User: A loop phenylalanine stands out in the site this antibody Fv faces on toluene monooxygenase from Actinomycetota.

Target: MALMPVQGQVLGDFVINLVPIDSEDSMDVVAEKIAYHSVNRRVAKQDKPLRVRHHGHVLPRDATAESAGVGALDYLEAFYSDGAP

Starting Fv: VH: QVQLVESGGGVVRPGRSLRLSCAASGFTSSIYQDNWVRQAPGKGLEWVAYINSNSSNKYYRDSVKGRFTISRDDSKNTLYLQMNSLRTEDTAVYYCARTEVTLLSEGTLAVRMDVWGLGTTVTVSS VL: DIVMTQSPLSLSVTPGEPASISCRSSQSLLESDGKSLLDWYLQKPGHSPQLLIYLVSNRASGVPDRFSGSGSGTEYTLKISRVEAEDVGVYYCMQLGDQSLTFGQGTKLEIK

In silico complex, binder last:
Amino acid sequence: MALMPVQGQVLGDFVINLVPIDSEDSMDVVAEKIAYHSVNRRVAKQDKPLRVRHHGHVLPRDATAESAGVGALDYLEAFYSDGAP
Amino acid sequence: QVQLVESGGGVVRPGRSLRLSCAASGFTSSIYQDNWVRQAPGKGLEWVAYINSNSSNKYYRDSVKGRFTISRDDSKNTLYLQMNSLRTEDTAVYYCARTEVTLLSEGTLAVRMDVWGLGTTVTVSS
Amino acid sequence: DIVMTQSPLSLSVTPGEPASISCRSSQSLLESDGKSLLDWYLQKPGHSPQLLIYLVSNRASGVPDRFSGSGSGTEYTLKISRVEAEDVGVYYCMQLGDQSLTFGQGTKLEIK
């Protein structure tokens, strides 16, 4: 278990936040941590799952930050998915 | 050292198109956000469009939505604004502006337009 | 859409005297973490805009400490403790809202 900062942004927001995550966090948990700073503030909550994009690729929901190769200070985009995982 | 330079402005008739360019140089951060801001003659500043670091997130003011497209070519360090179906009310000086994300501990927000270009003039007239 | 209203729209100040510019938003800009996403910009005559103040009260690099910002909720203020000739220009507040950025209409500062 190791804490590391990532630069998280929700699709629909202008703001990039420095978000502390755990290297063992799943992408679902990472998406929630990123969303906390934006959803119900500048971005409306949606009744859809949130996904994480890293280096242009949508990551599996159960992948960990470590297994997906997410590094400290990497840019992660959280977005509401139109499709089921 | 850091610099933004706009080009591509001109005089065109209503209904025509123009493409503005904004060349970026001297920036060392890999995380930034870009905006187009315009200013009609004798008027105030008006935001036009936004694009995020990886070009996946784009926003437009309502009056240009569907007519203008913001894009960026990272291999050329160049921001673009494609302006279609131009109207006389689009007449303005167009600035590109860049927000370099300032990292703050504990998820603190840091959003600002740190760097501005000199502007390029678009005139839409009959 | 959040509307940003500045007052006064124009002011004329004797050098060395203070100036105050107010910016009012149609909705609270206060986030749940106690911060407001509000910036101030100056456009000097014949120049591009430049950042003065970000997040209500933080001076941008190179901005003299005679500039200060304050406010919360729907009302924000830029103060200049002693106006100098180089302070001439148009001052804009700006907020970041839901998928939009909004500038105030501007306040022109002139020297008397």
């Amino acid at each position: 278990m190791a804490l590391m900062p990532v630069q998280g942004q929700v699709l629909g927001d202008f703001v990039i936040n420095l978000v502390p995550i755990d290297s063992e966090d799943s992408m679902d948990v990472v998406a929630e941590k990123i969303a906390y700073h934006s959803v119900n503030r500048r971005v409306a909550k949606q009744d859809k799952p949130l996904r994480v994009r890293h280096h242009g690729h949508v990551l599996p929901r159960d992948a960990t930050a470590e297994s997906a190769g997410v590094g400290a200070l990497d840019y992660l985009e959280a977005f509401y998915s139109d499709g089921a995982p | 050292q850091v610099q933004l330079v706009e080009s591509g402005g001109g005089v065109v008739r209503p209904g025509r198109s123009l493409r503005l360019s904004c060349a970026a140089s001297g920036f060392t951060s890999s995380i930034y956000q870009d905006n187009w801001v315009r200013q009609a003659p004798g008027k105030g500043l008006e935001w036009v469009a936004y694009i995020n670091s990886n070009s996946s997130n784009k926003y437009y003011r309502d009056s240009v939505k569907g007519r203008f497209t913001i894009s960026r070519d990272d291999s050329k360090n160049t921001l673009y604004l494609q302006m279609n179906s131009l109207r006389t009310e689009d007449t303005a000086v167009y600035y590109c502006a860049r927000t370099e994300v300032t990292l703050l501990s504990e998820g603190t927000l840091a959003v600002r337009m740190d760097v501005w270009g000199l502007g390029t003039t678009v005139t839409v007239s009959s | 859409d959040i509307v940003m209203t500045q007052s006064p729209l124009s002011l004329s100040v004797t050098p060395g005297e203070p100036a105050s510019i107010s910016c009012r938003s149609s909705q609270s800009l206060l986030e749940s973490d106690g911060k407001s996403l509000l910036d101030w910009y100056l456009q000097k005559p014949g120049h591009s805009p430049q950042l003065l103040i970000y997040l209500v009260s933080n001076r941008a690099s190179g901005v003299p400490d005679r500039f200060s910002g304050s406010g919360s909720g729907t009302e924000y203020t830029l103060k200049i403790s002693r106006v100098e000739a180089e302070d001439v220009g148009v001052y804009y507040c700006m907020q970041l809202g839901d998928q939009s950025l909004t500038f105030g209409q501007g306040t022109k500062l002139e020297i008397k």

How do they meet?

Reply: All structures and binding outcomes here come from computation, not measurement. Antibody residues carry HC (heavy chain) or LC (light chain), unlabelled residues are the target's, and numbering is sequential along each chain. Target Phe14 lies among HC Trp47, HC Tyr50, HC Tyr59, LC Leu96 and LC Leu101.

User: What does HC T99I do in CDR-H3, where the threonine has no steady target contact?

Reply: Predicted affinity is lower than at the start. The binding pose is uncertain, so contacts offer no explanation.

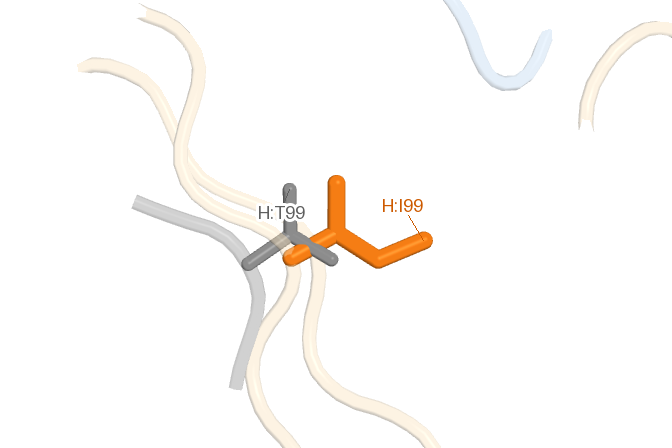
HC T99I is overlaid on the earlier pose, old side chain gray and new orange, with no target residues (blue in close-ups) near enough to draw. These views use one predicted model apiece and draw its polar contacts as dashes; some don't hold up in repeat predictions, and the text doesn't count them.

User: And HC S56T, at a CDR-H2 serine hydrogen-bonded to Glu77?

Reply: Predicted affinity is essentially unchanged, leaving the start as the incumbent. Threonine keeps the hydroxyl and the bond, although HC Asn57 loses its bond to Asp13's backbone.

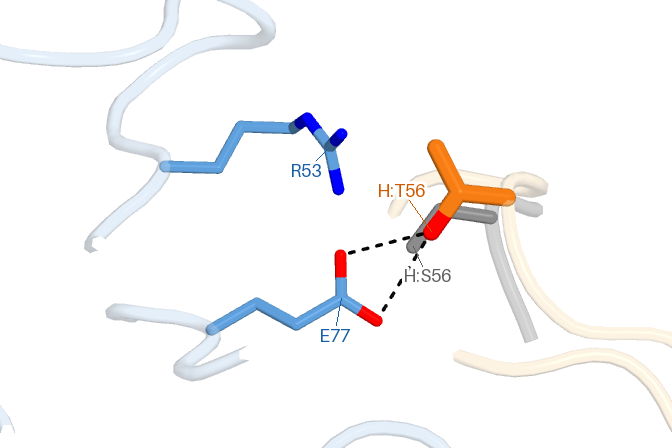
HC S56T appears with Arg53 and Glu77.

User: What about HC I31V, LC L37Y and LC Q99A? The isoleucine touches Gln7 and Tyr75, the leucine Arg42, and the glutamine Gly12.

Reply: Together they are expected to reduce affinity. No reliable pose emerges, and no mutation can be singled out.

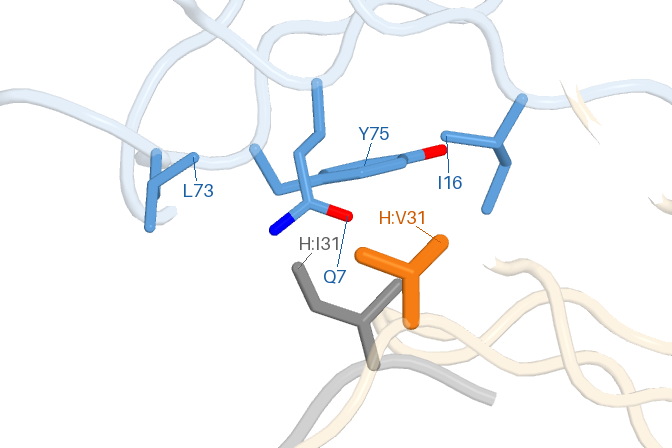
HC I31V is overlaid on the earlier pose near Gln7 and Tyr75.

User: Suppose HC Y50N and HC N57Y accompany LC L37N, at the leucine against Arg42?

Reply: HC Tyr50 contacts Gln9 and Phe14, while HC Asn57 contacts Leu11 and Asp13. This design's predicted affinity is lower. Its placement is unresolved, though removing an aromatic neighbour of Phe14 may contribute.

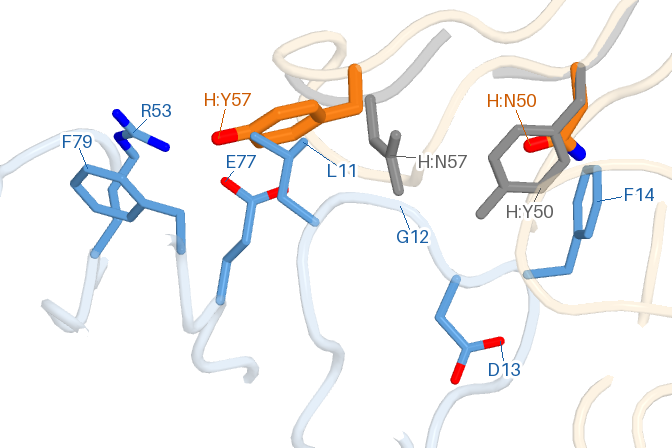
HC N57Y and HC Y50N are overlaid on the earlier pose near Leu11, Asp13 and Phe14.

User: How about HC Y50R, HC L103V and LC L101V?

Reply: HC Tyr50 and LC Leu101 flank Phe14; HC Leu103 has no persistent contact. The combination is expected to reduce affinity, so the start stays. Poorer nonpolar cover for Phe14 is plausible, but there is no dependable pose to check.

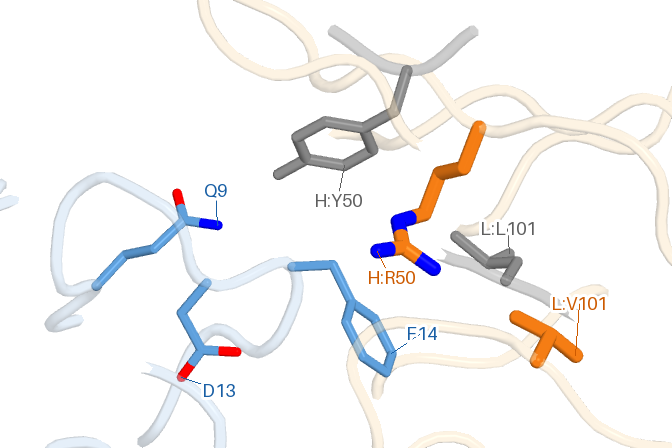
HC Y50R and LC L101V appear with Gln9, Asp13 and Phe14.

User: What happens with HC S53Y, HC V111H and LC G97L?

Reply: Beforehand, HC Ser53 grazes Ile16, HC Val111 rests on Val15, and LC Gly97 has no steady partner. Predicted affinity is higher, making this the incumbent. HC Tyr53 meets Tyr75, LC Leu97 brushes Arg42, and HC His111 spans Phe14 to Ile16, hydrogen-bonding to Ile16's backbone. The added packing and bonding may outweigh lost LC contacts with Arg41 and Arg42, though credit belongs to the set.

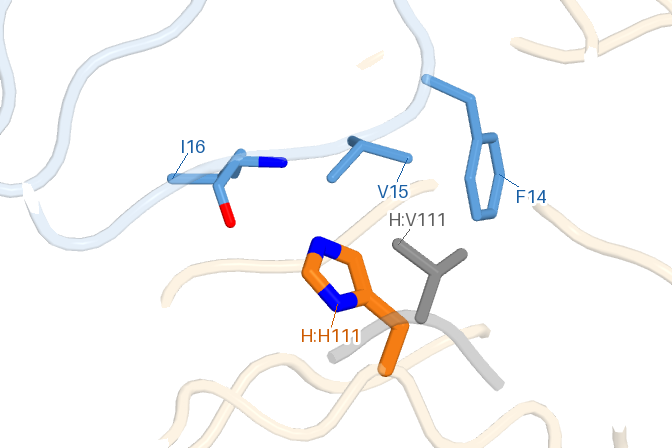
HC V111H appears with Phe14, Val15 and Ile16.

User: And HC G107K, where the CDR-H3 glycine skims Leu18?

Reply: It is expected to enhance affinity and is carried forward. Lysine also only skims Leu18, so its own contacts don't explain the gain. New hydrogen bonds elsewhere, from HC Tyr50 to Asp13's backbone and LC Asp33 to Asn17, may help.

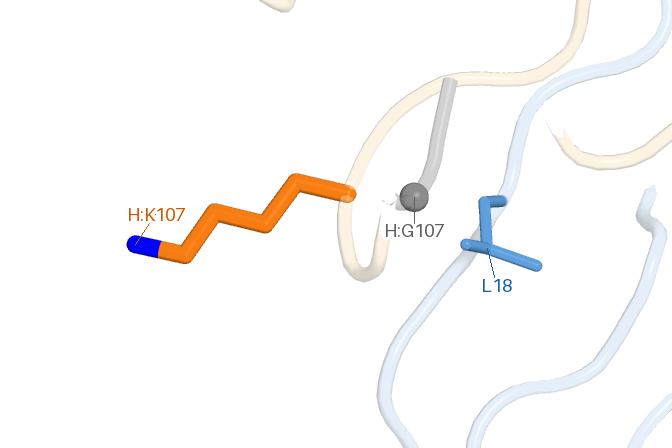
HC G107K appears with Leu18.

User: What does HC I31V do alone, shortening the CDR-H1 side chain against Gln7 and Tyr75?

Reply: Predicted affinity is far lower than the incumbent's. Valine merely grazes Gln7 and Ile16, and CDR-L1 loses contacts with Asn17, Arg41 and Arg42. In this background, isoleucine's extra carbon may help seat the whole Fv.

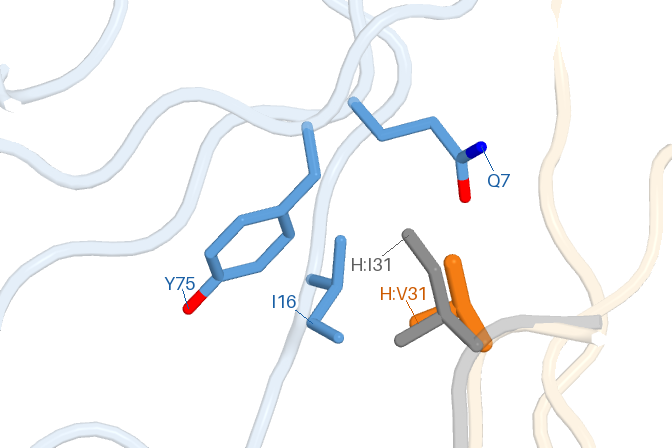
HC I31V appears with Gln7, Ile16 and Tyr75.

User: And HC I31V with HC N57D and LC Q99G?

Reply: HC Asn57 and LC Gln99 both hydrogen-bond to Gly12's backbone, the former also to Asp13's. This design is expected to reduce affinity sharply. Its pose is uncertain, so repulsion between the new aspartate and Asp13 is only a possibility.

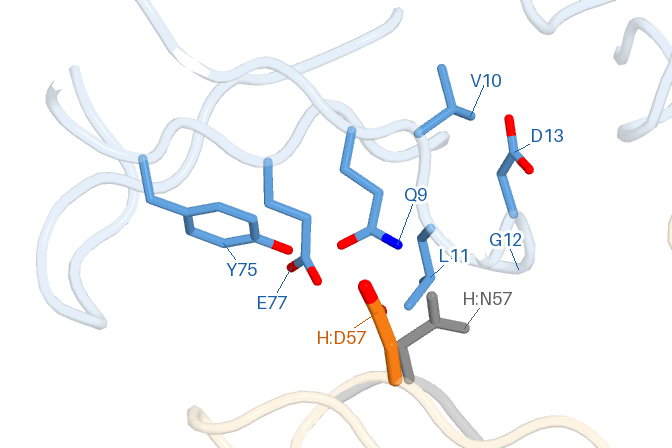
HC N57D appears with Leu11, Gly12, Asp13 and Glu77.

User: What if HC I31V comes with HC N54E and HC S56T?

Reply: HC Asn54 lightly touches Tyr75, and HC Ser56 bonds to Glu77. Predicted affinity is higher, and all three mutations join the incumbent. HC Val31 now lies against Gln7 and Tyr75, HC Thr56 keeps the Glu77 bond, and HC Glu54 presses on Tyr75 despite Glu77's nearby negative charge. The CDR-H2 changes may compensate for the smaller valine, but their contributions aren't separated.

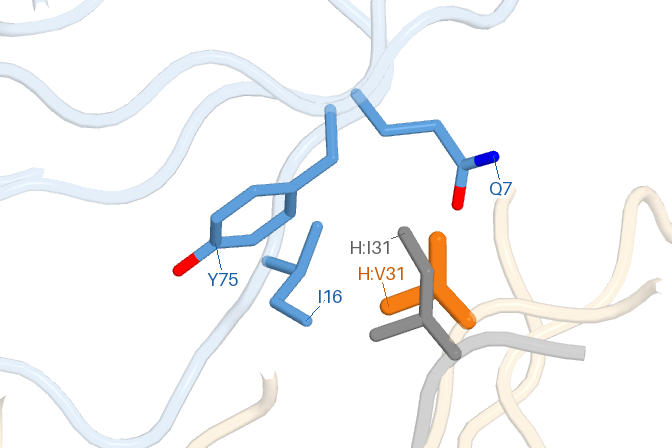
HC I31V appears with Gln7, Ile16 and Tyr75.

User: Then HC E54L, replacing that glutamate beside Tyr75 and Glu77?

Reply: Predicted affinity is much lower. Leucine still touches Tyr75, but contacts rearrange: HC Tyr50 trades its Gln9 bond for backbone bonds, and HC Tyr59 loses its Gly12 bond. Glutamate's polar end may help position CDR-H2.

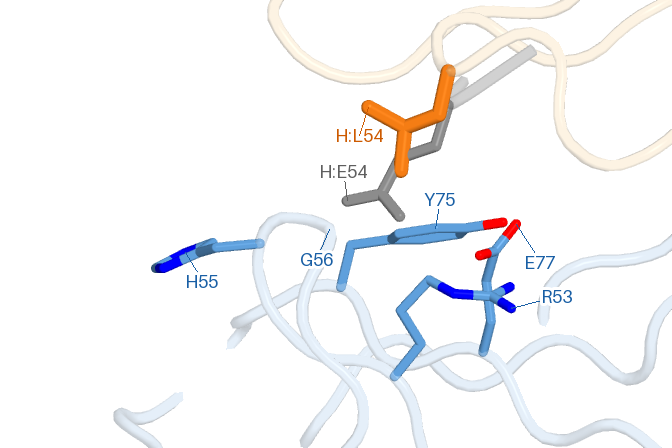
HC E54L appears with Arg53, Gly56, Tyr75 and Glu77.

User: How do HC Y50L, HC Y59H and HC L109F fare?

Reply: Both tyrosines touch Phe14, bonding respectively to Gln9 and Gly12's backbone; HC Leu109 lies against Gln7 and Ile16 through Leu18. The trio is expected to reduce affinity greatly. Packing persists, and HC Phe109 even reaches Leu73, but both tyrosine hydrogen bonds vanish. Lost hydroxyls, added bulk or both could be responsible.

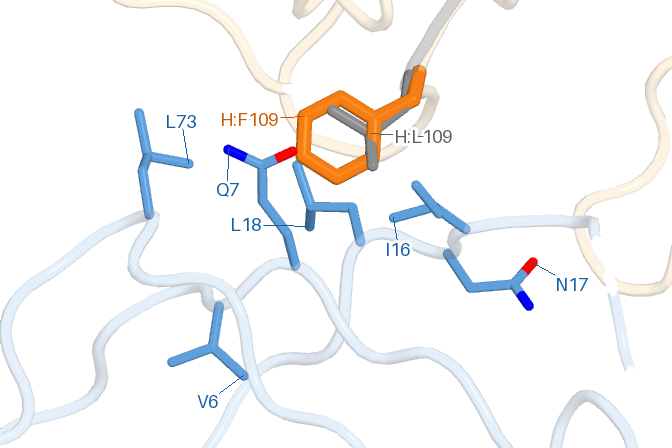
HC L109F appears with Gln7, Ile16, Leu18 and Leu73.

User: What about HC Q33M? This CDR-H1 glutamine touches Ile16 and hydrogen-bonds to Gln9 and Phe14's backbone.

Reply: Predicted affinity is lower. Methionine nestles against Phe14 and Ile16 but makes neither bond, suggesting that the amide matters more than extra nonpolar contact.

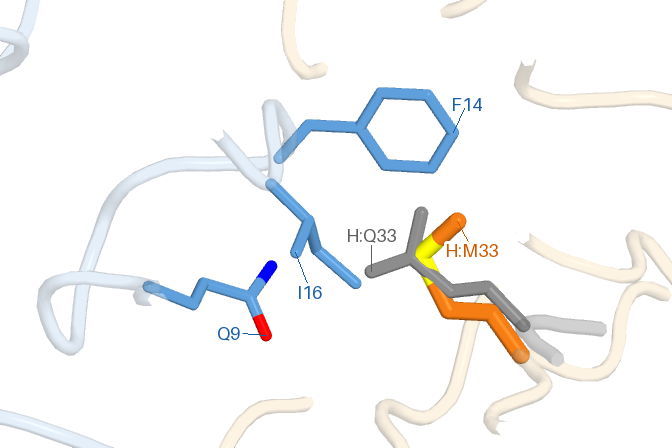
HC Q33M appears with Gln9, Phe14 and Ile16.

User: And HC L109W, at the leucine against Gln7, Ile16, Asn17 and Leu18?

Reply: That mutation is expected to reduce affinity substantially. Tryptophan bonds to Ile16's backbone but leaves Gln7, while HC Leu103 loses Leu18. The large ring probably disturbs how CDR-H3 fits.

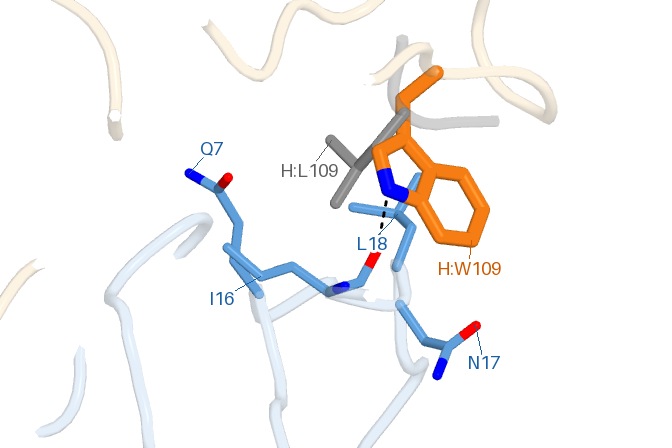
HC L109W appears with Gln7, Ile16, Asn17 and Leu18.

User: What if HC L109F, at that same spot, joins HC E54K beside Tyr75 and LC L101F beside Phe14?

Reply: Predicted affinity is far lower, so the incumbent stands. Without a trustworthy pose, crowding by the rings and disruption from the charge reversal remain guesses.

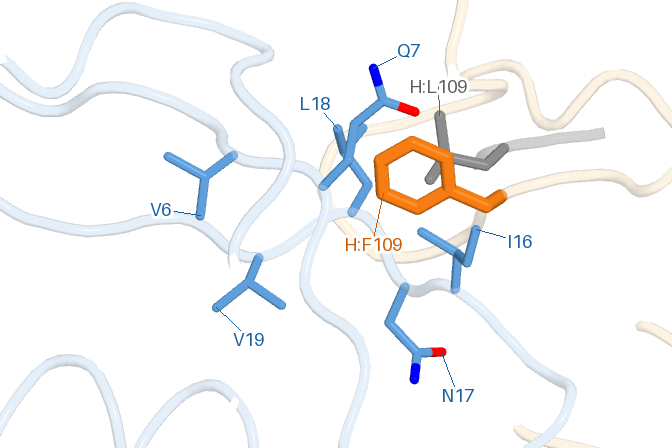
HC L109F is overlaid on the earlier pose near Gln7, Ile16 and Leu18.

User: What does HC T99I do on this incumbent, where the threonine still lacks a steady contact?

Reply: Here it is expected to enhance affinity, and it is kept. Isoleucine reaches Phe14, HC Asn52 gains bonds to Gln9 and Glu77, and HC Thr56 meets Arg53, although HC Trp47 leaves Phe14 and HC Tyr50 loses its Gln9 bond. Since the same mutation hurts the starting design, the intervening changes may bring Phe14 within reach.

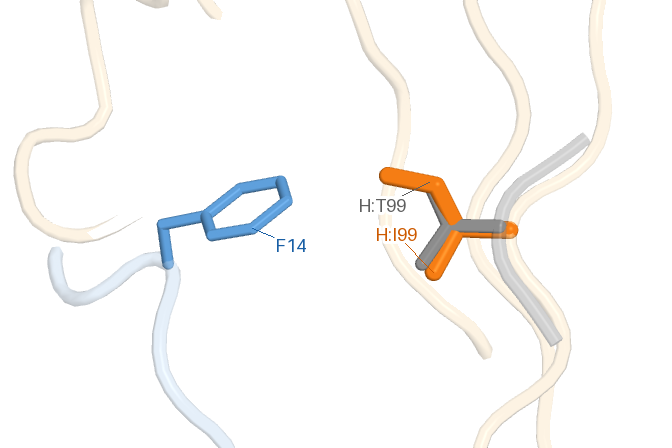
HC T99I appears with Phe14.

User: Which design is best overall?

Reply: This incumbent, whose predicted affinity is far higher than the start's, with a confidently modelled interface. It carries HC I31V, S53Y, N54E, S56T, T99I, G107K and V111H, plus LC G97L.

Final Fv: VH: QVQLVESGGGVVRPGRSLRLSCAASGFTSSVYQDNWVRQAPGKGLEWVAYINYESTNKYYRDSVKGRFTISRDDSKNTLYLQMNSLRTEDTAVYYCARIEVTLLSEKTLAHRMDVWGLGTTVTVSS VL: DIVMTQSPLSLSVTPGEPASISCRSSQSLLESDGKSLLDWYLQKPGHSPQLLIYLVSNRASGVPDRFSGSGSGTEYTLKISRVEAEDVGVYYCMQLLDQSLTFGQGTKLEIK

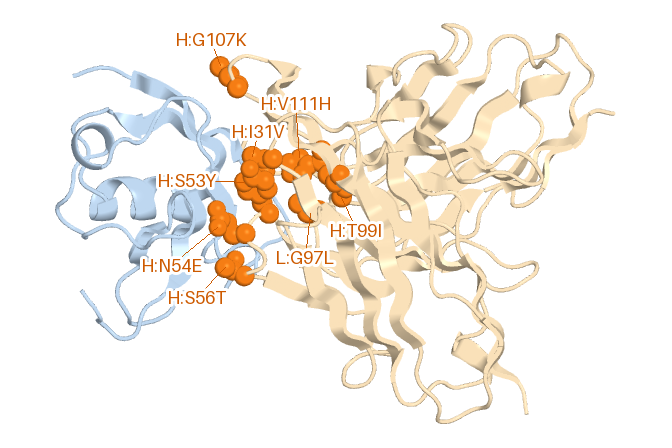
The final complex shows the target in pale blue, the binder in pale orange and the changed side chains as orange spheres.

User: What does this target want from a binder?

Reply: The predictions favor nonpolar walls around Phe14, from HC Tyr50, HC Ile99, LC Leu96 and LC Leu101, with HC Gln33 and HC His111 hydrogen-bonding to that loop's backbone. Tyr75 suits packing from HC Val31, HC Tyr53 and HC Glu54, while Glu77 takes hydrogen bonds from HC Asn52 and a small hydroxyl side chain at HC 56. Leucine fits at HC 109, and acidic LC Glu31 pairs with Arg42.

They disfavor aromatic bulk at HC 109, methionine at HC 33 and leucine at HC 54. Every design replacing HC Tyr50 also fares worse, though always alongside other mutations. HC I31V and HC T99I each appear in both losing and winning designs, so judge them together with their surroundings.